# Antibody variants against a Bacteroidota DUF5753 domain-containing protein

A strand glutamate, its charge set among hydrophobic neighbours, marks this site on the target, a DUF5753 domain-containing protein from Bacteroidota. The binder is an antibody Fv. All structures and outcomes here come from computation, not measurement.

Target sequence: MAASDAVLEIPVTYRGEELVFPAQVLMTGYTHKIQVDIDGQFIMFEPDEERNYRAVLDQAQLEKGARIDIELLQAIARVLESVVK

Starting design: VH: EVQLVQSGAEVKKPGASVKVSCKASGYIFTNYGLHWVRQAPGQGLEWIGGIIPLFDFTKYRQKFQGRVTMTADTSTSTVYMELSSLRSEDTAVYYCARGGYNEDGNRILHALGVWGQGTLVTVSS VL: DVQVTQSPSSLSASVGDRVTITCRSSQSISPYGGEPKVSWYLHKPGKAPQLLIYETSNRASGVPDRFSGSGSGTDFTLTISSLQPEDFATYYCMQHHSTTNTFGQGTKVEIK

Predicted complex (target, then binder):
Amino acid sequence: MAASDAVLEIPVTYRGEELVFPAQVLMTGYTHKIQVDIDGQFIMFEPDEERNYRAVLDQAQLEKGARIDIELLQAIARVLESVVK
Amino acid sequence: EVQLVQSGAEVKKPGASVKVSCKASGYIFTNYGLHWVRQAPGQGLEWIGGIIPLFDFTKYRQKFQGRVTMTADTSTSTVYMELSSLRSEDTAVYYCARGGYNEDGNRILHALGVWGQGTLVTVSS
Amino acid sequence: DVQVTQSPSSLSASVGDRVTITCRSSQSISPYGGEPKVSWYLHKPGKAPQLLIYETSNRASGVPDRFSGSGSGTDFTLTISSLQPEDFATYYCMQHHSTTNTFGQGTKVEIK
Repeated sequence: MAASDAVLEIPVTYRGEELVFPAQVLMTGYTHKIQVDIDGQFIMFEPDEERNYRAVLDQAQLEKGARIDIELLQAIARVLESVVK
Repeated sequence: EVQLVQSGAEVKKPGASVKVSCKASGYIFTNYGLHWVRQAPGQGLEWIGGIIPLFDFTKYRQKFQGRVTMTADTSTSTVYMELSSLRSEDTAVYYCARGGYNEDGNRILHALGVWGQGTLVTVSS
Repeated sequence: DVQVTQSPSSLSASVGDRVTITCRSSQSISPYGGEPKVSWYLHKPGKAPQLLIYETSNRASGVPDRFSGSGSGTDFTLTISSLQPEDFATYYCMQHHSTTNTFGQGTKVEIK
């Protein structure tokens, strides 16, 4: 599968400011993940069985003080949930 | 291969409008932002704004707000930029551009790596 | 609004010279904590701009080794280690911030 077919740019409103992040859909076995590029910080979003998305941060990201406000991650998740195919 | 092909040169009178097209190929048109950048004679590059067709999202530099409109036609994979109330200062070459790929070719960038050939718009009285 | 200022506005140089161009942004931290990054472009009359450097220090595909970028915070640098005849052009930095892009005013590199 070509990488360009799995890429999109996501506009997000966060604290009254409009932002745009590149994202890539990663197919893994029976599910998918969406990796969002937040200024070089790569955050994985995974769907649950209700098709809600949530950010998944590994322990290293949390301990290195990932500077990504949860409100931003929630805003990104809401946009991902709005993309219906 | 990703390509952006623009419409031909235009000559307009002050007060008129111009609509420049940018036809995209080689990628999934709706998923990527497409940007407009201009260069007036003797001046530098100036970002005008951009559009992401999938979300019907547009953003314009404030100086152009109210005079510029960007639209997309998904059926032809074409973005249009319309600039109204033209002045002589709007004489410029107008480029469309899209984010490039990183060296590995698997990640799109904010950096503008794919460019159209440019469209000269001349505004003369 | 983010302001991006390049220095110098123009310079004259000979083939083989080391050229350094600086780019300064009015903003040092993104609204969500990421580090600012710039991209660098080469532009010749009659041609579309060409991406040289992305994300401050990475060369775009096909760009020769003599081009390098560095910097952090508000201060960024493009270096051409040994200027070649095809390098006489105008160079721009650009900073992406939020949904907008801001170009520096450009640096014209002319043959001496």

Numbering is sequential along each chain. Antibody residues are labelled heavy or light, and unlabelled residues belong to the target. In the starting design, which is the first lead, heavy N31, heavy G33 and heavy I52 meet that glutamate, E9, while the light chain reaches E17 through V20, D39 and L72.

## 1. Heavy G33H + heavy I108Y + light Y32I

Heavy G33H + heavy I108Y + light Y32I scores far below the starting design. Originally, the heavy G33 backbone hydrogen-bonds to E9, heavy I108 rests on V7 and P22, and light Y32 lies against L19, D39 and L72. The variant cannot be placed reliably on the target, so the cause stays unclear.

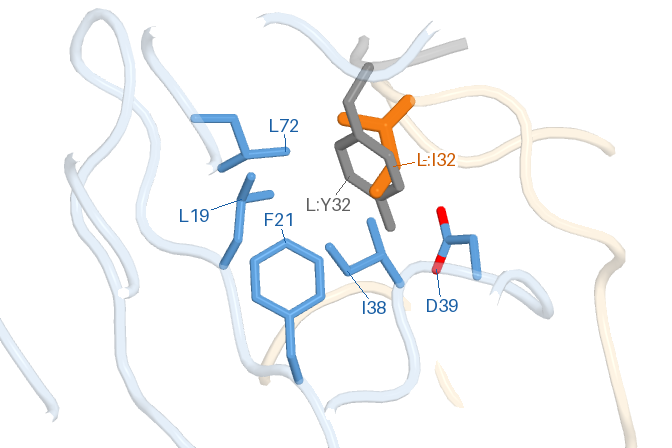
Light Y32I, with the old side chain gray, the new one orange, and target L19, F21, D39 and L72 blue. In every panel, a dashed line is a polar contact in that particular model; only those that persist from model to model count as bonds in the text.

## 2. Heavy F55I

Predicted affinity is lower with heavy F55I. The CDR-H2 phenylalanine covers a hydrophobic patch of I10, P11, V79 and V83. No dependable pose emerges for isoleucine, but a smaller, branched side chain may cover this surface less well.

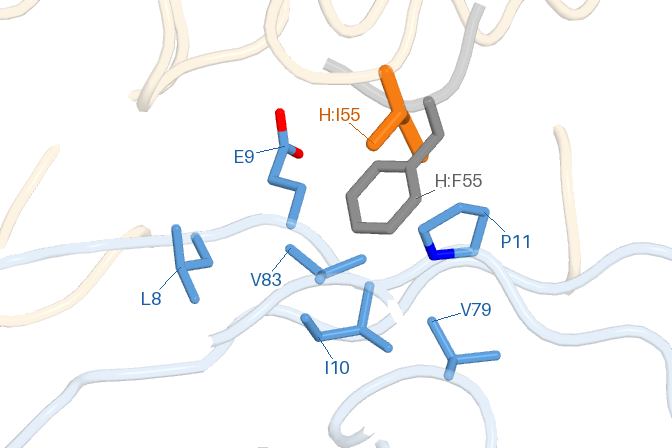
Heavy F55I beside target I10, P11, V79 and V83.

## 3. Heavy N106L + light S30K

Heavy N106L + light S30K is predicted to be harmless but no improvement. Both positions are peripheral here: heavy L106 brushes V7 as well as Q24, and light K30 grazes E17 where serine grazed D39. Light Y32 trades L19 for I68 and the D69 backbone, while heavy R107 loses D37 and F42. Neither mutation is kept.

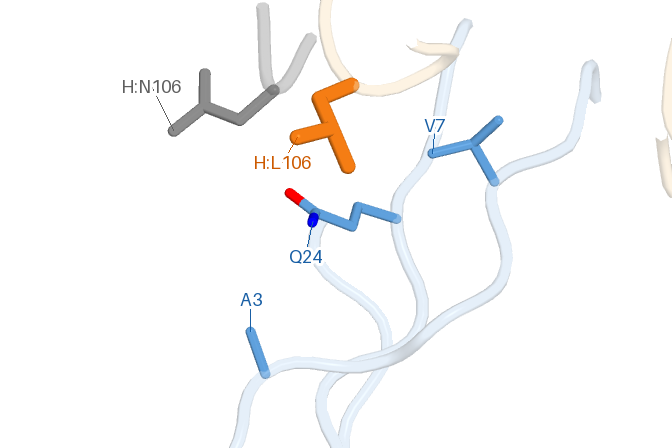
Heavy N106L near target A3, V7 and Q24.

## 4. Heavy F55Y + heavy I108L + light S98N

Heavy F55Y + heavy I108L + light S98N underperforms in silico. The original residues contact the hydrophobic patch around P11, the V7 and P22 surface, and E17, respectively. A tyrosine hydroxyl might be costly to bury in that patch, but without a trustworthy pose the mutations' effects cannot be traced.

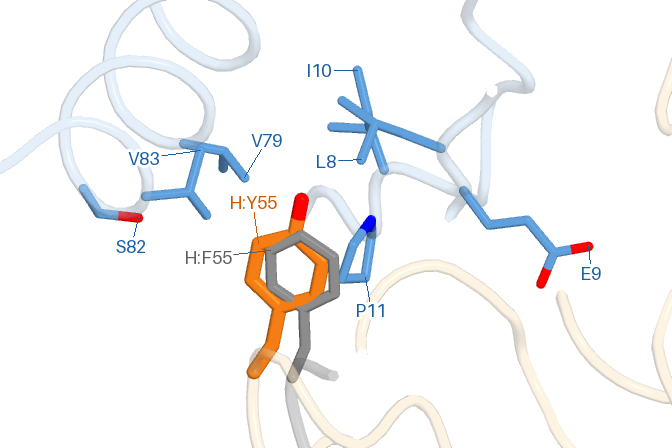
Heavy F55Y with target I10, P11, V79, S82 and V83.

## 5. Light Y32L

Light Y32L is predicted to be helpful. This CDR-L1 leucine retains the tyrosine's contacts with L19, D39 and L72 and adds Y14 and F21, suggesting that it settles further into the hydrophobic pocket. Light P31 also reaches L19, and light S98 bonds to the E18 backbone. This variant becomes the current lead.

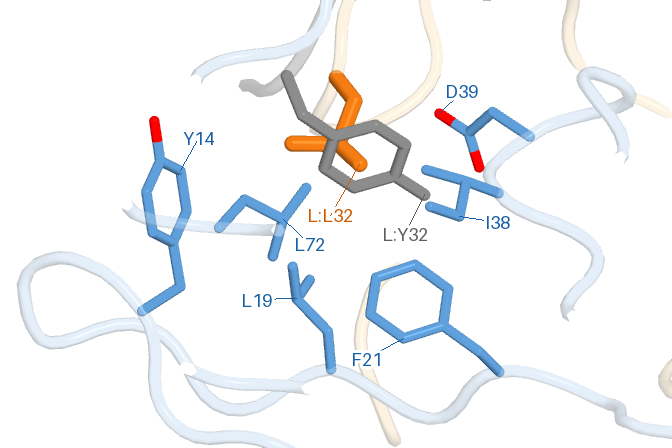
Light Y32L among target Y14, L19, F21, D39 and L72.

## 6. Heavy K59Y

Heavy K59Y scores below the current lead. Lysine forms a salt bridge from CDR-H2 to E18, whereas tyrosine finds no lasting contact. Heavy F57 gains packing against E18, which apparently cannot replace the charge pair.

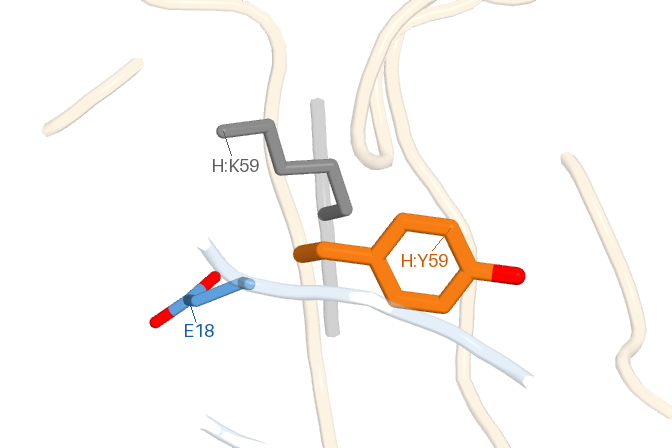
Heavy K59Y next to target E18.

## 7. Heavy I52M

Predicted affinity is essentially unchanged by heavy I52M. Isoleucine touches E9, P11 and V20, and methionine keeps only E9. The antibody shifts, with heavy N31 moving its backbone pairing from E9 to V7 and heavy Y32 bonding to the D5 backbone. These new contacts may offset the losses. The lead keeps isoleucine.

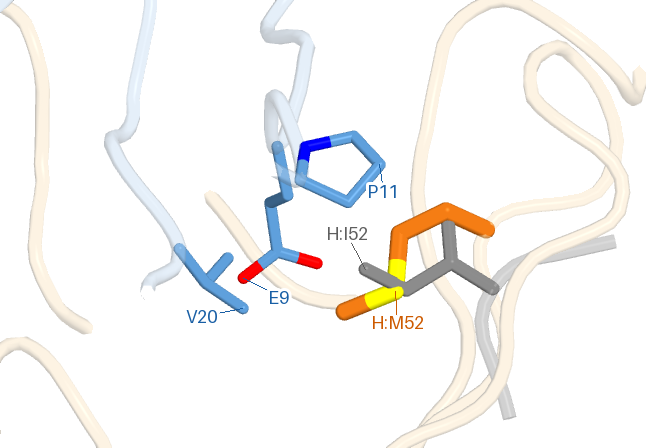
Heavy I52M with target E9, P11 and V20.

## 8. Heavy F57Y + heavy H110P + light G33R

The combination heavy F57Y + heavy H110P + light G33R is predicted to be harmful. Heavy Y57 keeps P11 and adds a hydrogen bond to E18, while light R33 only skims D39. Heavy P110 gives up the histidine's packing on V20 and its bond to that residue's backbone. Light P31 also leaves L19 and light L32 leaves L72, and together the losses probably outweigh the gains.

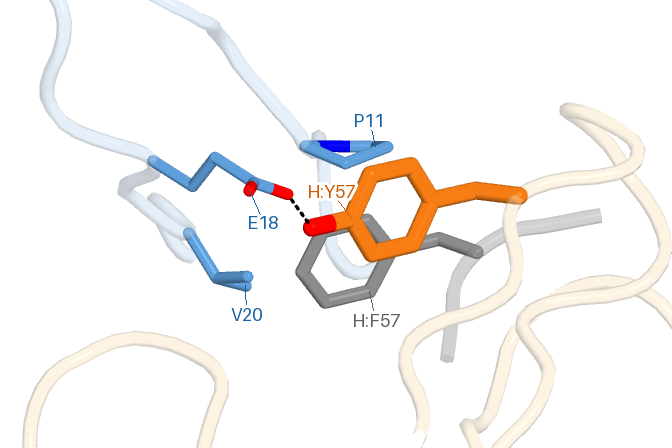
Heavy F57Y beside target P11, E18 and V20.

## 9. Heavy I28T + light T99A

Heavy I28T + light T99A outperforms the current lead in silico by a wide margin. Heavy position 28 has no persistent contact in either model. In CDR-L3, light T99 lies against E18, L19 and V20, whereas alanine touches E18 and pairs with it backbone to backbone, as light S98 releases that backbone. The smaller side chain may let the main chains approach, though neither mutation is tested alone. Both are carried forward.

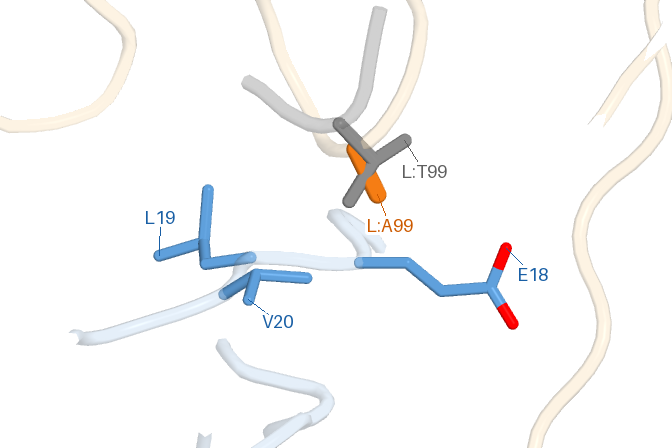
Light T99A alongside target E18, L19 and V20.

## 10. Heavy F55M

With heavy F55M, predicted affinity is lower. Methionine holds I10, P11 and V83 but misses L8 and V79, which phenylalanine reaches in the current lead. The patch seems to need the ring's breadth as well as its hydrophobicity.

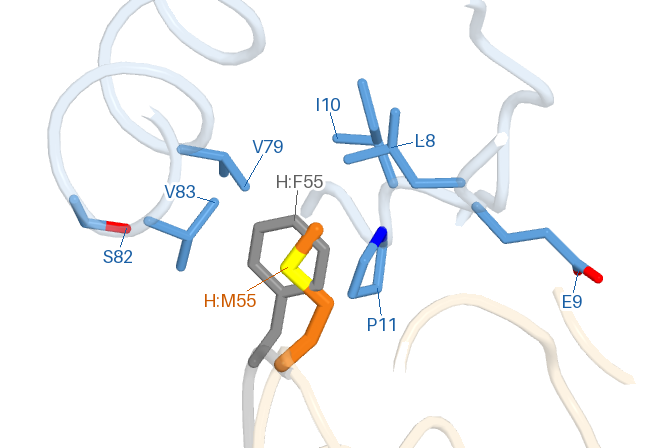
Heavy F55M with target L8, I10, P11, V79 and V83.

## 11. Heavy N31D + light A99G

Heavy N31D + light A99G is predicted to be very harmful. Heavy N31 ties CDR-H1 to the V7 and E9 backbones and leans on L8, while aspartate merely contacts A6. Light G99 pairs with V20 in place of E18, the pose shifts, and the salt bridges from heavy K59 to E18 and heavy R107 to D37 break. Aspartate's lack of a side-chain hydrogen-bond donor and glycine's flexibility could each contribute.

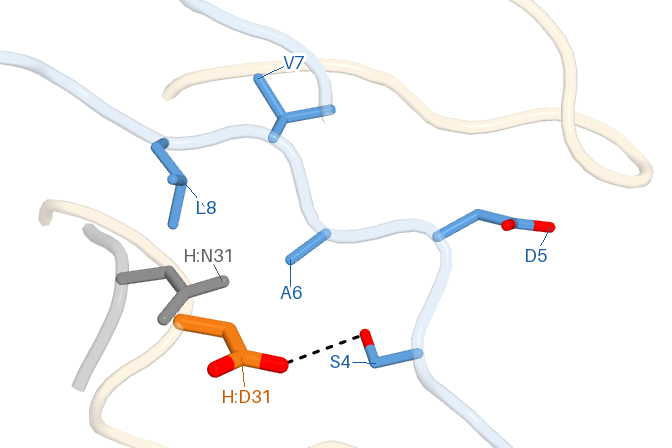
Heavy N31D near target A6, V7 and L8.

## 12. Heavy G33R

Heavy G33R scores level with the current lead and is not kept. The hydrogen bond to E9 comes from the backbone and survives, so there appears to be room for a large side chain. Heavy F57 gains V20 and heavy Y101 gains V7, while heavy H110 loses its bond to the V20 backbone.

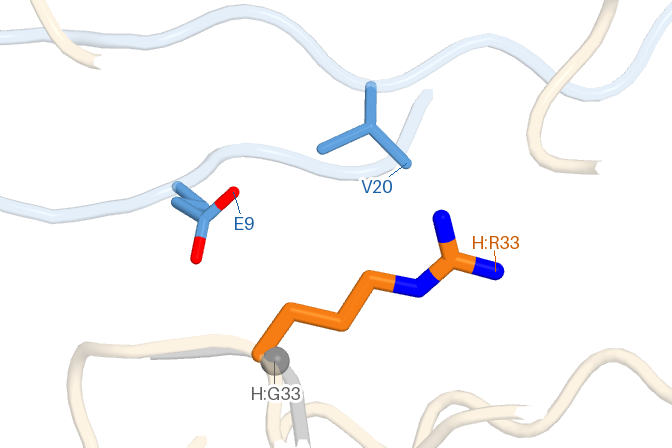
Heavy G33R beside target E9 and V20.

## 13. Heavy N102D + light L32F + light S98Q

In silico, heavy N102D + light L32F + light S98Q underperforms the current lead. Light F32 keeps the pocket contacts, adds I38 and bonds to Q41 through its backbone. Light Q98 still bonds to E17, and heavy position 102 stays out of steady contact. The cost may lie elsewhere in CDR-H3, where heavy I108 leaves E9 and P22 and heavy H110 loses its V20 bond, although heavy Y101 gains V7 and A23.

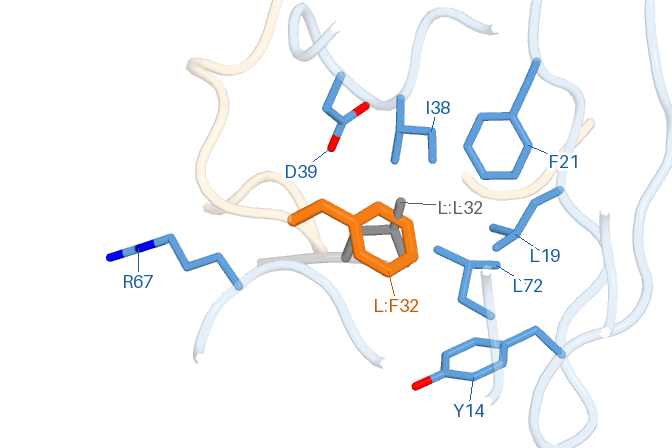
Light L32F among target Y14, L19, F21, I38 and L72.

## 14. Heavy N31F + heavy N106G + light L32F

Heavy N31F + heavy N106G + light L32F scores below the current lead. Heavy F31 keeps the backbone pairing with E9 and rests on V7 and L8, but cannot make asparagine's bond to the V7 backbone. Heavy G106 remains marginal. Light F32 again adds I38 and Q41, while light P31 loses L19. Either the missing amide or the bulkier pocket residue could be responsible.

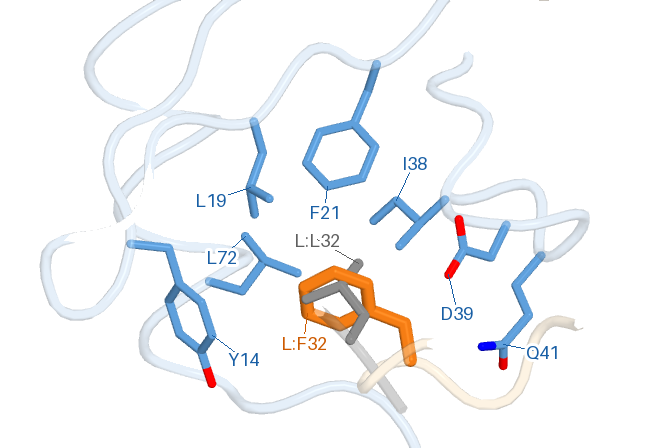
Light L32F with target L19, F21, I38, Q41 and L72.

## 15. Heavy G33Y + heavy G99S + heavy G105T

Predicted affinity is higher with heavy G33Y + heavy G99S + heavy G105T. Heavy Y33 preserves the backbone bond to E9 and adds packing against V20. Where the CDR-H3 glycines made no stable contact, heavy S99 hydrogen-bonds to E9 and heavy T105 grazes Q24. Nearby, the heavy N106 backbone bonds to Q24, while heavy H110 loses V20 and heavy I108 loses P22. Fuller pairing of the glutamate and stiffer loops may both help, but the credit cannot be divided. This variant becomes the current lead.

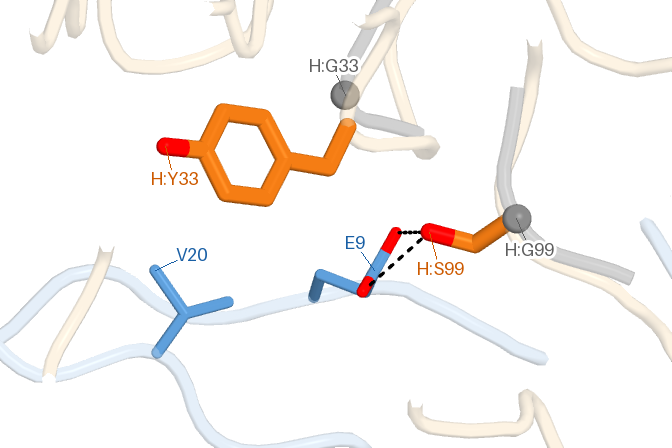
Heavy G33Y + heavy G99S with target E9 and V20.

## 16. Heavy R107T

Heavy R107T is predicted to be harmless, with no gain. Arginine lies against F42, and threonine has no consistent partner. Heavy Y32 and heavy Y101 pick up bonds to the S4 backbone, so the F42 contact is probably minor or compensated. The lead retains arginine.

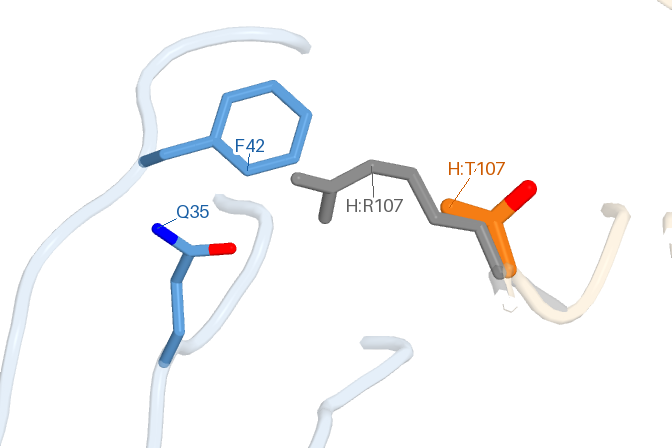
Heavy R107T near target Q35 and F42.

## 17. Heavy Y101F + heavy T105S + light S30A

Heavy Y101F + heavy T105S + light S30A scores about the same as the current lead and is not adopted. Heavy F101 keeps V7 but loses S4, and heavy S105 still brushes Q24. Light A30 gives up serine's hydrogen bond to D39, which light L32 also leaves, while heavy N106 gains packing on Q24. The lost contacts seem to matter little on balance.

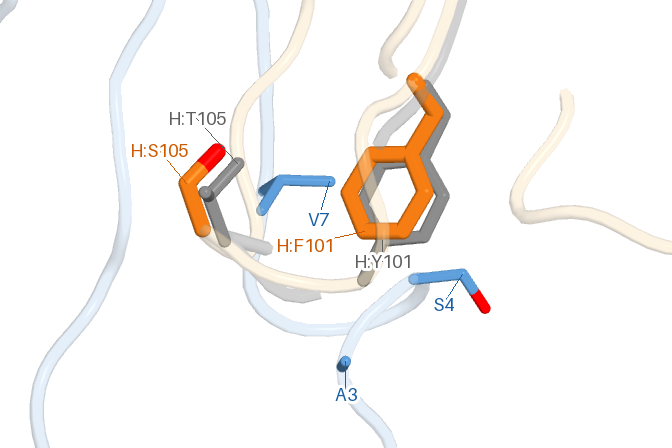
Heavy Y101F + heavy T105S beside target A3, S4 and V7.

## The resulting design

Variant 15 is the overall best, with predicted affinity far higher than that of the start. It carries heavy I28T + heavy G33Y + heavy G99S + heavy G105T + light Y32L + light T99A. Its interface is confidently modelled and includes a hydrogen bond from heavy T28 to D5.

Final design: VH: EVQLVQSGAEVKKPGASVKVSCKASGYTFTNYYLHWVRQAPGQGLEWIGGIIPLFDFTKYRQKFQGRVTMTADTSTSTVYMELSSLRSEDTAVYYCARSGYNEDTNRILHALGVWGQGTLVTVSS VL: DVQVTQSPSSLSASVGDRVTITCRSSQSISPLGGEPKVSWYLHKPGKAPQLLIYETSNRASGVPDRFSGSGSGTDFTLTISSLQPEDFATYYCMQHHSATNTFGQGTKVEIK

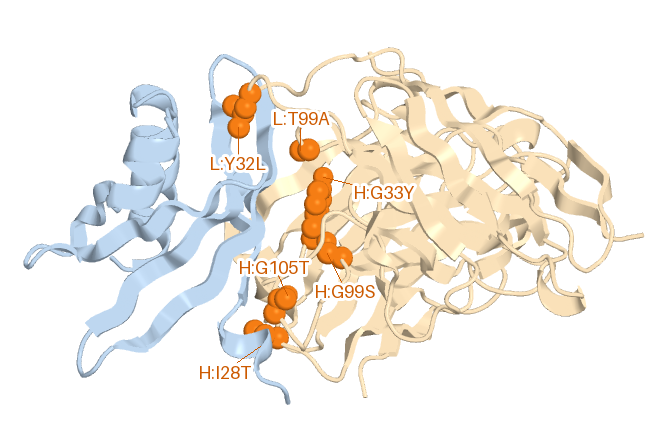
The whole final complex, with the target pale blue, the antibody pale orange and side chains that differ from the start as orange spheres.

## What this target wants from a binder

The predictions favor hydrophobic side chains matched in shape to each patch. At heavy 55, phenylalanine spans L8, I10, P11, V79 and V83, and it outperforms both isoleucine and methionine. At light 32, leucine suits the pocket of Y14, L19, F21 and L72 better than tyrosine does. Isoleucine and phenylalanine there appear only in combinations that score lower, even though phenylalanine adds contacts.

Along the target's strands, the models favor backbone hydrogen bonds and partners for the glutamates. Asparagine at heavy 31 holds the V7 to E9 stretch, and lysine at heavy 59 supplies a positive charge for E18. Alanine at light 99 with threonine at heavy 28 is favored as a pair, and tyrosine at heavy 33, serine at heavy 99 and threonine at heavy 105 as a group. Heavy 101, 106 and 107 and light 30 look more tolerant.

The predictions argue against shrinking heavy F55 or removing the charge of heavy K59. Less certainly, because the evidence comes from combined mutations, they also disfavor losing the heavy N31 amide, placing proline at heavy 110 or reducing light 99 to glycine.